# Swapping side chains in an antibody against a Bradymonas protein

Our target is the nucleoid-associated protein DN745_01945 from Bradymonas sediminis: MKGGFNNIVRQAQQMQSKIGKVQEEMADKKIEASTGGGVVTAVVTGDQKLVEIKISPDVVDPNDVEVLEEMILGAVNQAMKLAGDMMNEEVEKITGGMSIPGLF

Our starting binder is this antibody Fv: VH: QVQLQQSGAELVKPGASVKLSCTPSGFGAKKSLIQWVKQRPEQGLEWIGRIYLRRGRAKYDPKFQGKATITADTSSNTAYLQLSSLTSEDTAVYYCASILVFSTRGAGFDYWGQGTTVTVSS VL: DIEMTQSPSSLGVSVGEKVTMSCKSSQNLLSRNNVYNLLAWYQQKPGQSPKLLIYWASTRESGVPDRFTGTGSGTDFTLTISSVKAEDLAVYYCQQSLEFPYTFGAGTKLELK

Modelled complex:
């Protein structure tokens, strides 16, 4: 069915274009997460680029770097997860939950 | 699970000072940001300040600067709240509560001590 | 400081009744780059310390029964108990953690008739 195949290809191309626009818009959004109730905060873009880390001096101890490393990793990983979840939610609005091979 | 053990009730005179203690135990307890919270009789909750047990630098609500001194002893894994120049307005239950430094679940206070009653009476 | 306003100050209810209580903040608790509202709910039973019920405005703490539901966003938040039990007699507090100092509402006291 040539006509049916061409309609499917056109629908997939329209979805790819809409998803691309969402990805561009998400790159301008910032999402943050923190550990310890705000003592370490990470800020990422909606396309998951780390752009800022804020650290309270109250938790900085040269003799206990491991705890600071745990807090930084926790905040960054949480911010990355939140950004990914937000991207997936926006993409799902376009696809309606439909899976198209090669699209994602 | 973290448990927070607080020191016993205090009956004190106006103008005196008192020092309350809070000792966390259990998994991850040494990585606690200890919060101090005041509750006057039949009143709400007021955040006084916090301290990281592994570093003795405290952060305060400005309303309590000069009234409250928060310290920590890392060898005993204990946080302290000292209240100075006591008045009847300091009569309250004082809670310690904790946030674990690695927690990402928001800044809700996960664990609470049993509270210490301070009664200021002549 | 962010001001937290709870209403009503007290409620009289019967077992099995649905209860709704309000918490309003003077600032948007989903401000800036937050995905979640930095709002917690606590239950304090008579003679006991507070217990965390809900964090991020709507996420139940482990072990909290399904009858407790947090909703709302921005500046307006609601705690709902779908079917009150006798053991729910307590004062309920909301708390913001967006900025220091952390601040609490004055509480809503739930009393059984």

The site includes the target's strand from Lys30 to Thr35, the turn at Gly36 and Gly37, an acidic loop around Asp58, and a helical face from Val67 to Leu82. Antibody residues carry HC or LC for heavy or light chain and are numbered sequentially along each chain; unmarked residues are the target's.

Every structure and binding outcome here is a computational estimate, and none has been measured. We compare each variant with the best design so far, the template.

## HC Leu33Ile

Carrying HC Leu33Ile, the antibody is essentially unchanged in predicted binding. Both side chains rest against Gly36 and Val39, so this small nonpolar patch seems to accept either shape. We keep leucine.

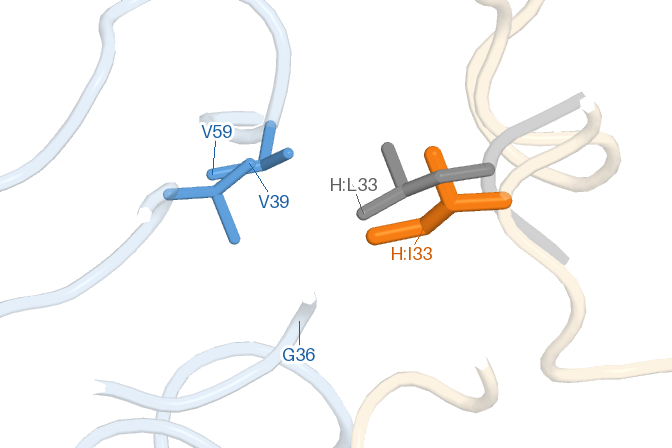
HC Leu33Ile beside Gly36, Val39 and Val59, with the old side chain gray, the new one orange and target residues blue. Throughout, dashed lines are the polar contacts of just the one model drawn; a bond that most other predictions lack is treated as absent in the text.

## HC Thr104Asn

For HC Thr104Asn, the computed call is weakened binding. Threonine lies against Gln78 on the helix, while the variant yields no reliable structure of the complex. Its branched shape and methyl group may matter, but we cannot see how. Threonine stays.

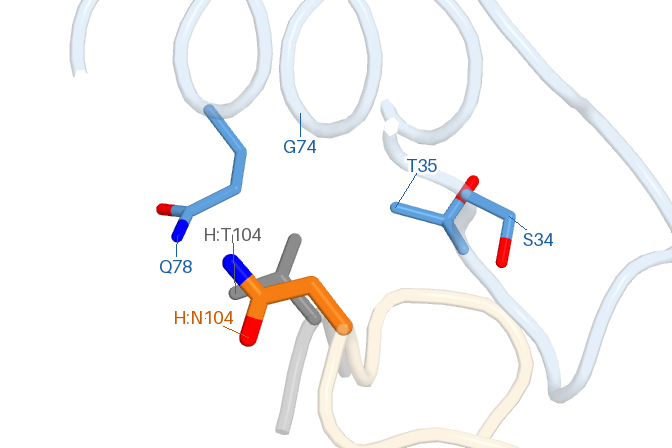
HC Thr104Asn near Ser34, Thr35, Gly74 and Gln78.

## HC Phe102Tyr

The HC Phe102Tyr variant is predicted to bind about as well as the template. Either ring only grazes Thr35 and Glu70, and the added hydroxyl finds no hydrogen-bond partner on the target. We leave this swap behind.

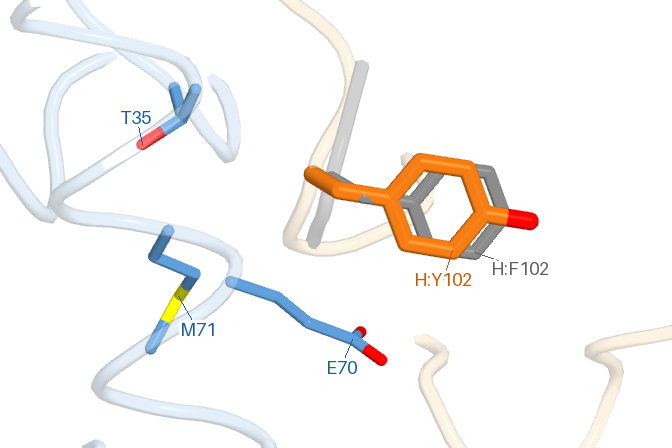
HC Phe102Tyr near Thr35, Glu70 and Met71.

## HC Ser103Tyr

HC Ser103Tyr seems to hurt modelled binding. The serine's backbone hydrogen-bonds to the backbone of Gly36, and with tyrosine the complex cannot be placed with confidence. Perhaps a bulky ring prevents the loop from approaching so closely. We keep serine.

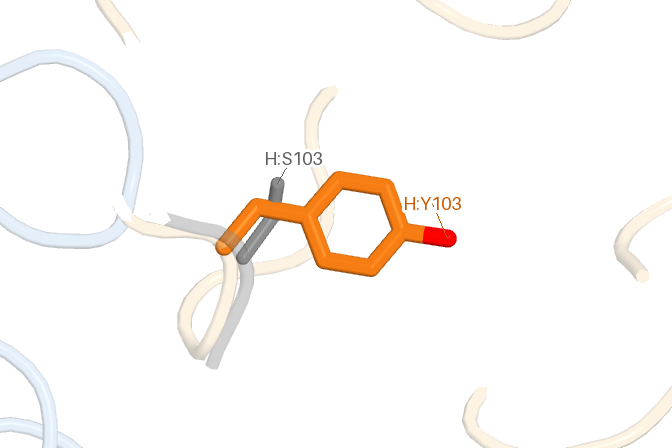
HC Ser103Tyr, with no target residue close enough to draw.

## LC Asn33Tyr

The LC Asn33Tyr variant, set against the template, is a stronger predicted binder. Asparagine lies along Lys30, Ile31 and Glu32, with a backbone hydrogen bond to Glu32. Tyrosine gives up that bond here, but covers the same residues and reaches Val43, while LC Arg32 gains a salt bridge to Glu52. A broad ring probably suits the flat surface of these strands. This becomes our template.

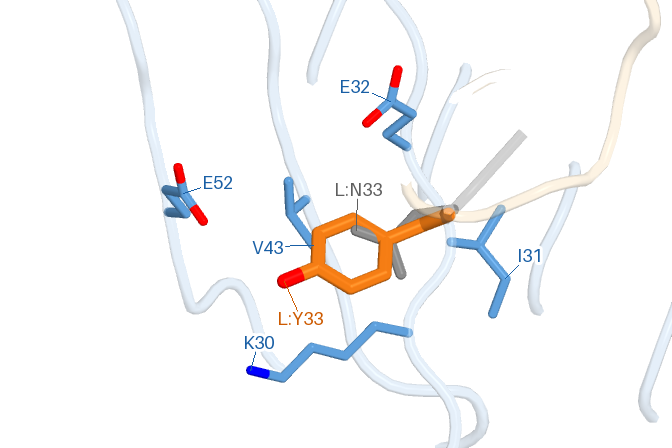
LC Asn33Tyr among Lys30, Ile31, Glu32, Val43 and Glu52.

## HC Leu33Ile/LC Arg32Gln

With HC Leu33Ile/LC Arg32Gln, expected affinity is similar to the template's. The isoleucine again meets Gly36 and Val39. LC Arg32 forms salt bridges with Glu32 and Glu52 but sits near the like-charged Lys54; glutamine loses the bridges and hydrogen-bonds to that lysine. Lost attraction and relieved repulsion may roughly cancel. Neither swap is kept.

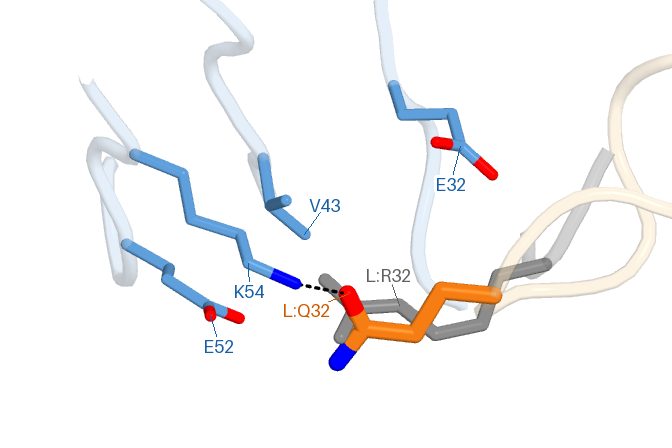
LC Arg32Gln near Glu32, Val43, Glu52 and Lys54.

## HC Thr104Asn/LC Tyr33Pro

Carrying HC Thr104Asn/LC Tyr33Pro, the antibody is severely impaired in predicted binding, and no trustworthy complex emerges. The swaps replace the threonine at Gln78 and the ring spanning Lys30 to Glu32 and Val43. The asparagine was already unfavorable alone. Proline plausibly adds to the damage, since it is small and constrains the backbone, but we cannot divide the blame. We discard both.

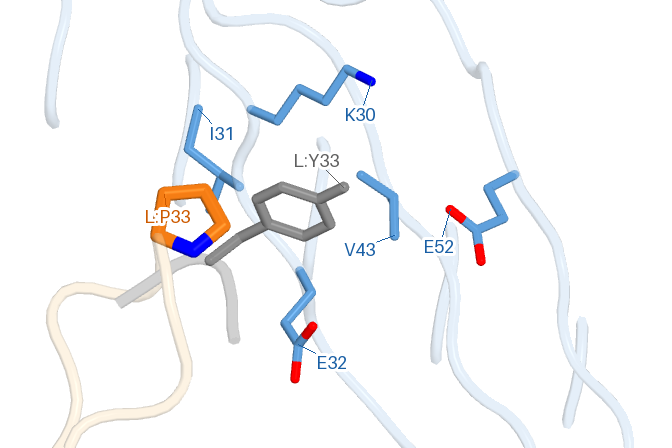
LC Tyr33Pro, with the variant laid onto the earlier design's pose, near Lys30, Ile31, Glu32, Val43 and Glu52.

## LC Tyr36Ser

For LC Tyr36Ser, the computed call is unchanged binding. Tyrosine leans on Leu82, whereas serine makes no lasting contact, and the bridge from LC Arg32 to Glu52 also disappears. Apparently neither interaction is essential. The template stands.

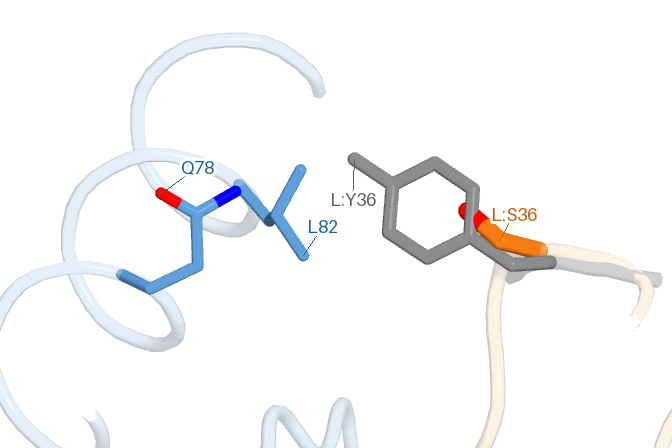
LC Tyr36Ser near Gln78 and Leu82.

## HC Leu33Glu

The HC Leu33Glu variant is predicted to bind the target worse. Leucine covers Gly36 and Val39, but glutamate merely brushes Gly36 and Gly37, and HC Lys31 loses touch with Val67. Since isoleucine is tolerated, the likely trouble is a charge on a nonpolar patch with nothing to balance it. Leucine stays.

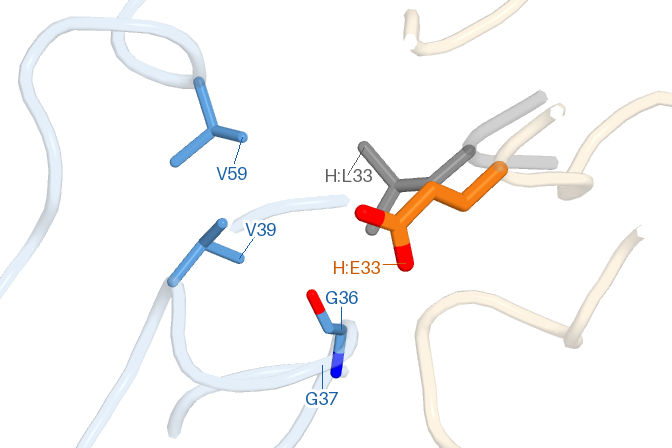
HC Leu33Glu near Gly36, Gly37, Val39 and Val59.

## HC Lys31Tyr

HC Lys31Tyr seems to help modelled binding. Lysine touches Val67 and pairs with Glu70; tyrosine keeps the Val67 contact and gives up the salt bridge. Meanwhile, HC Arg54 gains a bridge to Asp61 and HC Thr104 settles against Gly74. A ring over valine, together with these adjustments, may be worth more than the lost ion pair. We take this as the template.

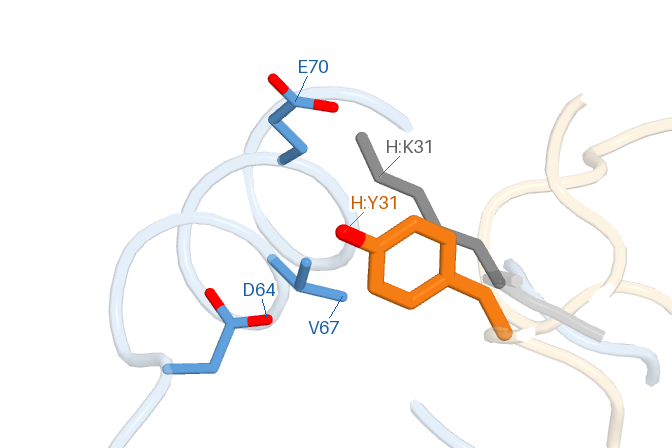
HC Lys31Tyr beside Asp64, Val67 and Glu70.

## HC Tyr52Gln

The HC Tyr52Gln variant, set against the template, is a weaker predicted binder. The ring sits against Asp58 and Val59, while glutamine only skims Val59, Val67 and Met71. Some new contacts form nearby, but the bridges from HC Arg54 to Asp61 and HC Arg57 to Asp58 are lost. Tyrosine may help position its charged neighbors, and we keep it.

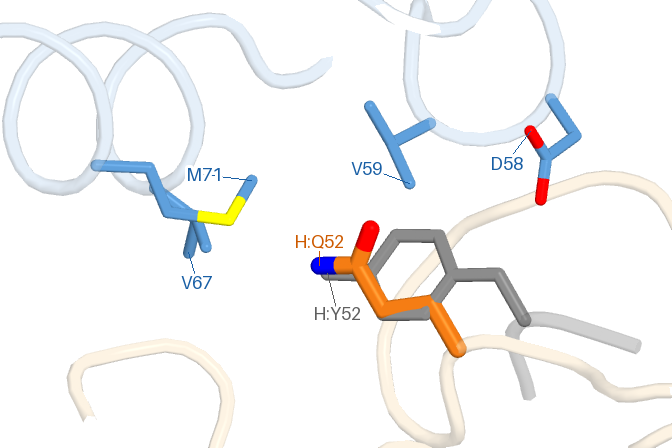
HC Tyr52Gln among Asp58, Val59, Val67 and Met71.

## LC Asn34Arg

With LC Asn34Arg, expected affinity is similar. In this template the asparagine has no consistent target contact, whereas arginine lies against Glu32 and forms a salt bridge. That looks attractive, but such a pair may do little more than replace interactions with water. We do not adopt it.

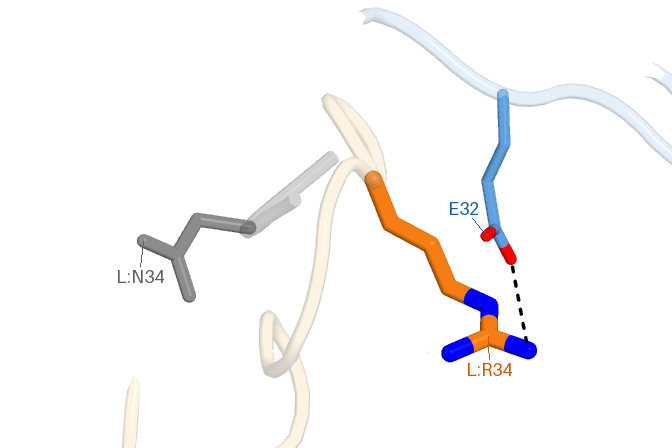
LC Asn34Arg beside Glu32.

## HC Ala107Thr/LC Val35Pro

Carrying HC Ala107Thr/LC Val35Pro, the antibody is impaired in predicted binding. The alanine fits against Gly37, and threonine loses that contact. The proline keeps the valine's contact with Ile31 and adds Leu82. Extra bulk at the glycine turn could be responsible, as could proline's constraint on its loop; neither swap is tested alone. Both are dropped.

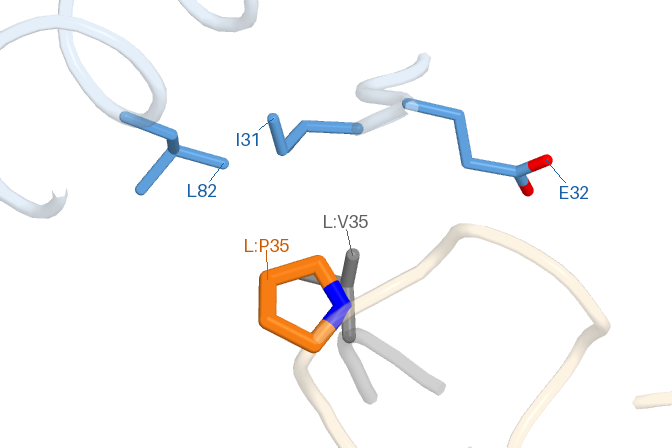
LC Val35Pro near Ile31, Glu32 and Leu82.

## HC Arg55Asn/HC Phe102Leu

For HC Arg55Asn/HC Phe102Leu, the computed call is improved binding. The arginine lies against Asp58 and hydrogen-bonds to the backbone of Val60. Asparagine bonds to the backbones of both, and HC Arg57 now engages Pro57. On the helix, leucine nestles against Val67, Glu70 and Met71, where phenylalanine made only glancing contact around Thr35, Gly36 and Met71.

A short amide suits exposed backbone, and leucine may fit the helix better than a flat ring. We cannot credit either swap separately, and both enter the template.

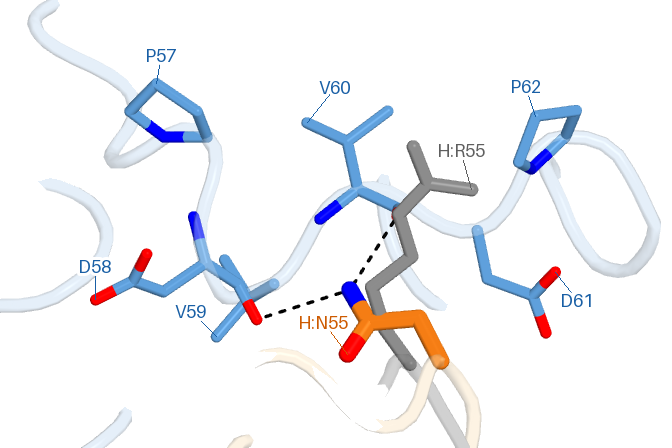
HC Arg55Asn beside the target loop from Pro57 to Pro62.

## HC Leu100His/LC Asn34Met

The HC Leu100His/LC Asn34Met variant is predicted to bind about as well as the template. Histidine, like leucine, hardly reaches Gly36. Methionine adds contact with Glu32, but LC Ser31 and LC Arg32 lose their hydrogen bonds to it. This looks like an even exchange, and we keep neither swap.

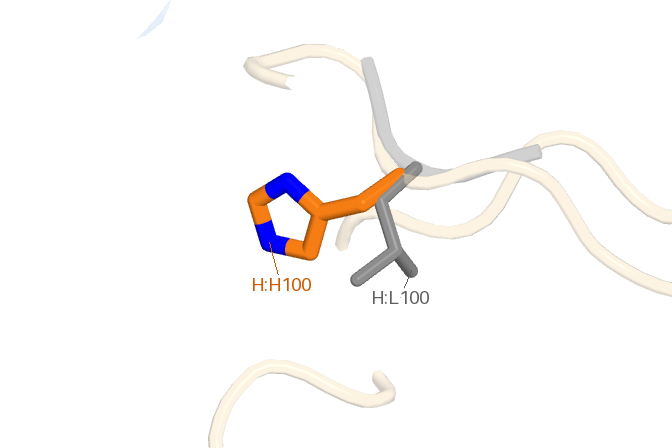
HC Leu100His, with no target residue close enough to draw.

## HC Tyr52Trp

HC Tyr52Trp seems to hurt modelled binding. Tryptophan keeps the contact with Val59 and adds Val67, and HC Arg54 gains contacts too. However, HC Tyr31 loses a hydrogen bond to Asp64, HC Leu33 leaves Val39, and HC Arg57 loses its bridge to Asp58. Glutamine also cost that bridge, which suggests tyrosine has the shape to hold this region together. It stays.

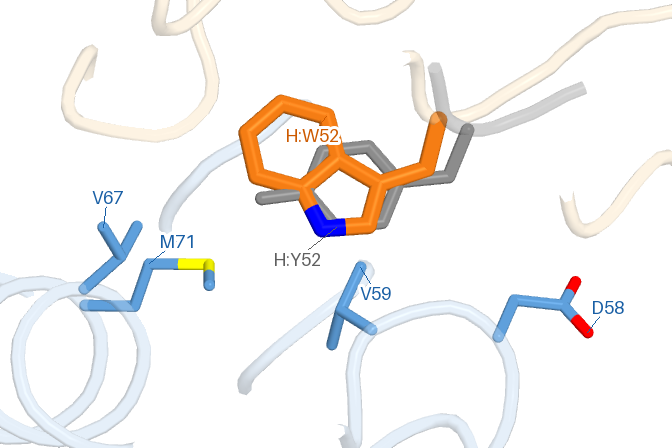
HC Tyr52Trp among Asp58, Val59, Val67 and Met71.

## HC Arg57Lys/LC Asn34Met

The HC Arg57Lys/LC Asn34Met variant, set against the template, is an equivalent predicted binder. Lysine keeps the hydrogen bond to the backbone of Pro57 and still touches Asp58, but loses the salt bridge. So that bridge alone probably does not explain the results at HC position 52. Methionine again meets Glu32, and the template stands.

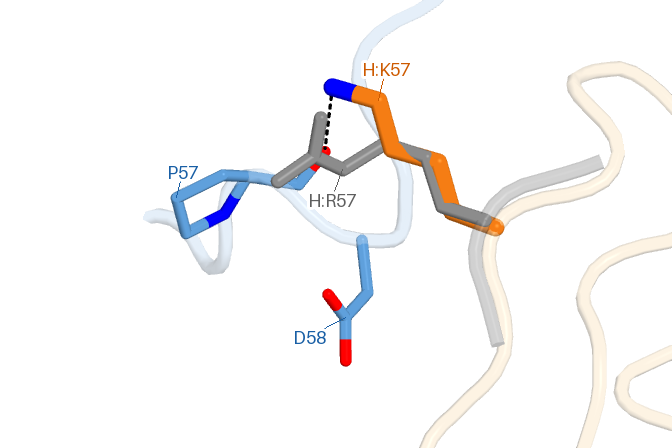
HC Arg57Lys beside Pro57 and Asp58.

## LC Asn34Met

With LC Asn34Met alone, expected affinity is similar. Methionine reaches Glu32 where asparagine does not, while LC Val35 shifts from Ile31 and Glu32 to Leu82. The loop seems to rearrange without net benefit, which suggests that the histidine and lysine paired with this swap earlier are also near neutral. We keep asparagine.

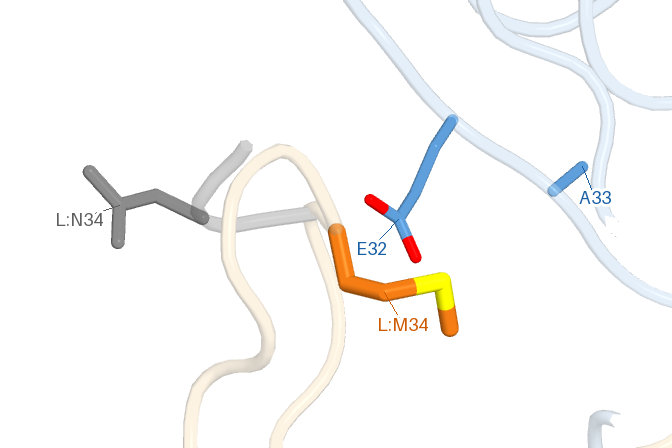
LC Asn34Met near Glu32 and Ala33, with the old binder laid onto the new pose.

## What this target asks of a binder

Our best design carries HC Lys31Tyr/HC Arg55Asn/HC Phe102Leu/LC Asn33Tyr. It is predicted to bind far better than the starting antibody, with a confidently modelled interface.

Here is its sequence: VH: QVQLQQSGAELVKPGASVKLSCTPSGFGAKYSLIQWVKQRPEQGLEWIGRIYLRNGRAKYDPKFQGKATITADTSSNTAYLQLSSLTSEDTAVYYCASILVLSTRGAGFDYWGQGTTVTVSS VL: DIEMTQSPSSLGVSVGEKVTMSCKSSQNLLSRYNVYNLLAWYQQKPGQSPKLLIYWASTRESGVPDRFTGTGSGTDFTLTISSVKAEDLAVYYCQQSLEFPYTFGAGTKLELK

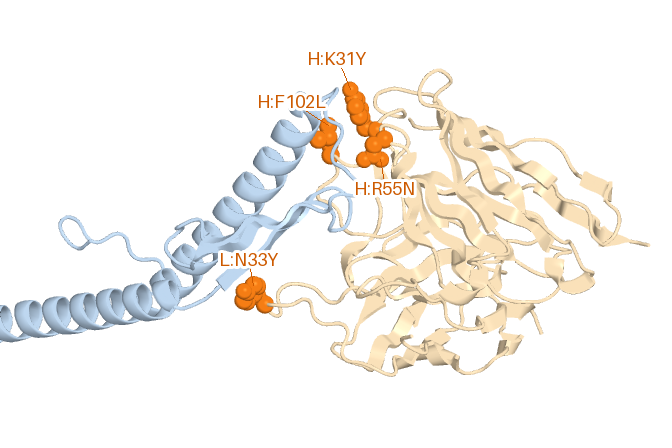
The final complex, with the target pale blue, the antibody pale orange and side chains that differ from the start as orange spheres.

The predictions favor tyrosine in three places: LC position 33 across Lys30, Glu32 and Val43; HC position 31 against Val67 and Asp64; and HC position 52 against Val59. They also favor HC Asn55 on the acidic loop's backbone together with HC Leu102 on the helix. HC Arg50, HC Arg54, HC Arg57 and HC Lys59 supply positive charge to Asp58 and Asp61, though their individual worth is largely untested.

At the glycine turn, the models favor a close approach, with HC Val101 and HC Ser103 bonded to Gly36 backbone to backbone, and leucine or isoleucine at HC position 33. LC positions 32, 34 and 36 appear forgiving, and an extra salt bridge to Glu32 brings no predicted gain.

The predictions argue against glutamate at HC position 33, a bulky ring at HC position 103, and replacing HC Tyr52 or HC Thr104. Proline at LC position 33 or 35 and threonine at HC position 107 are also suspect, although each appears only alongside another swap.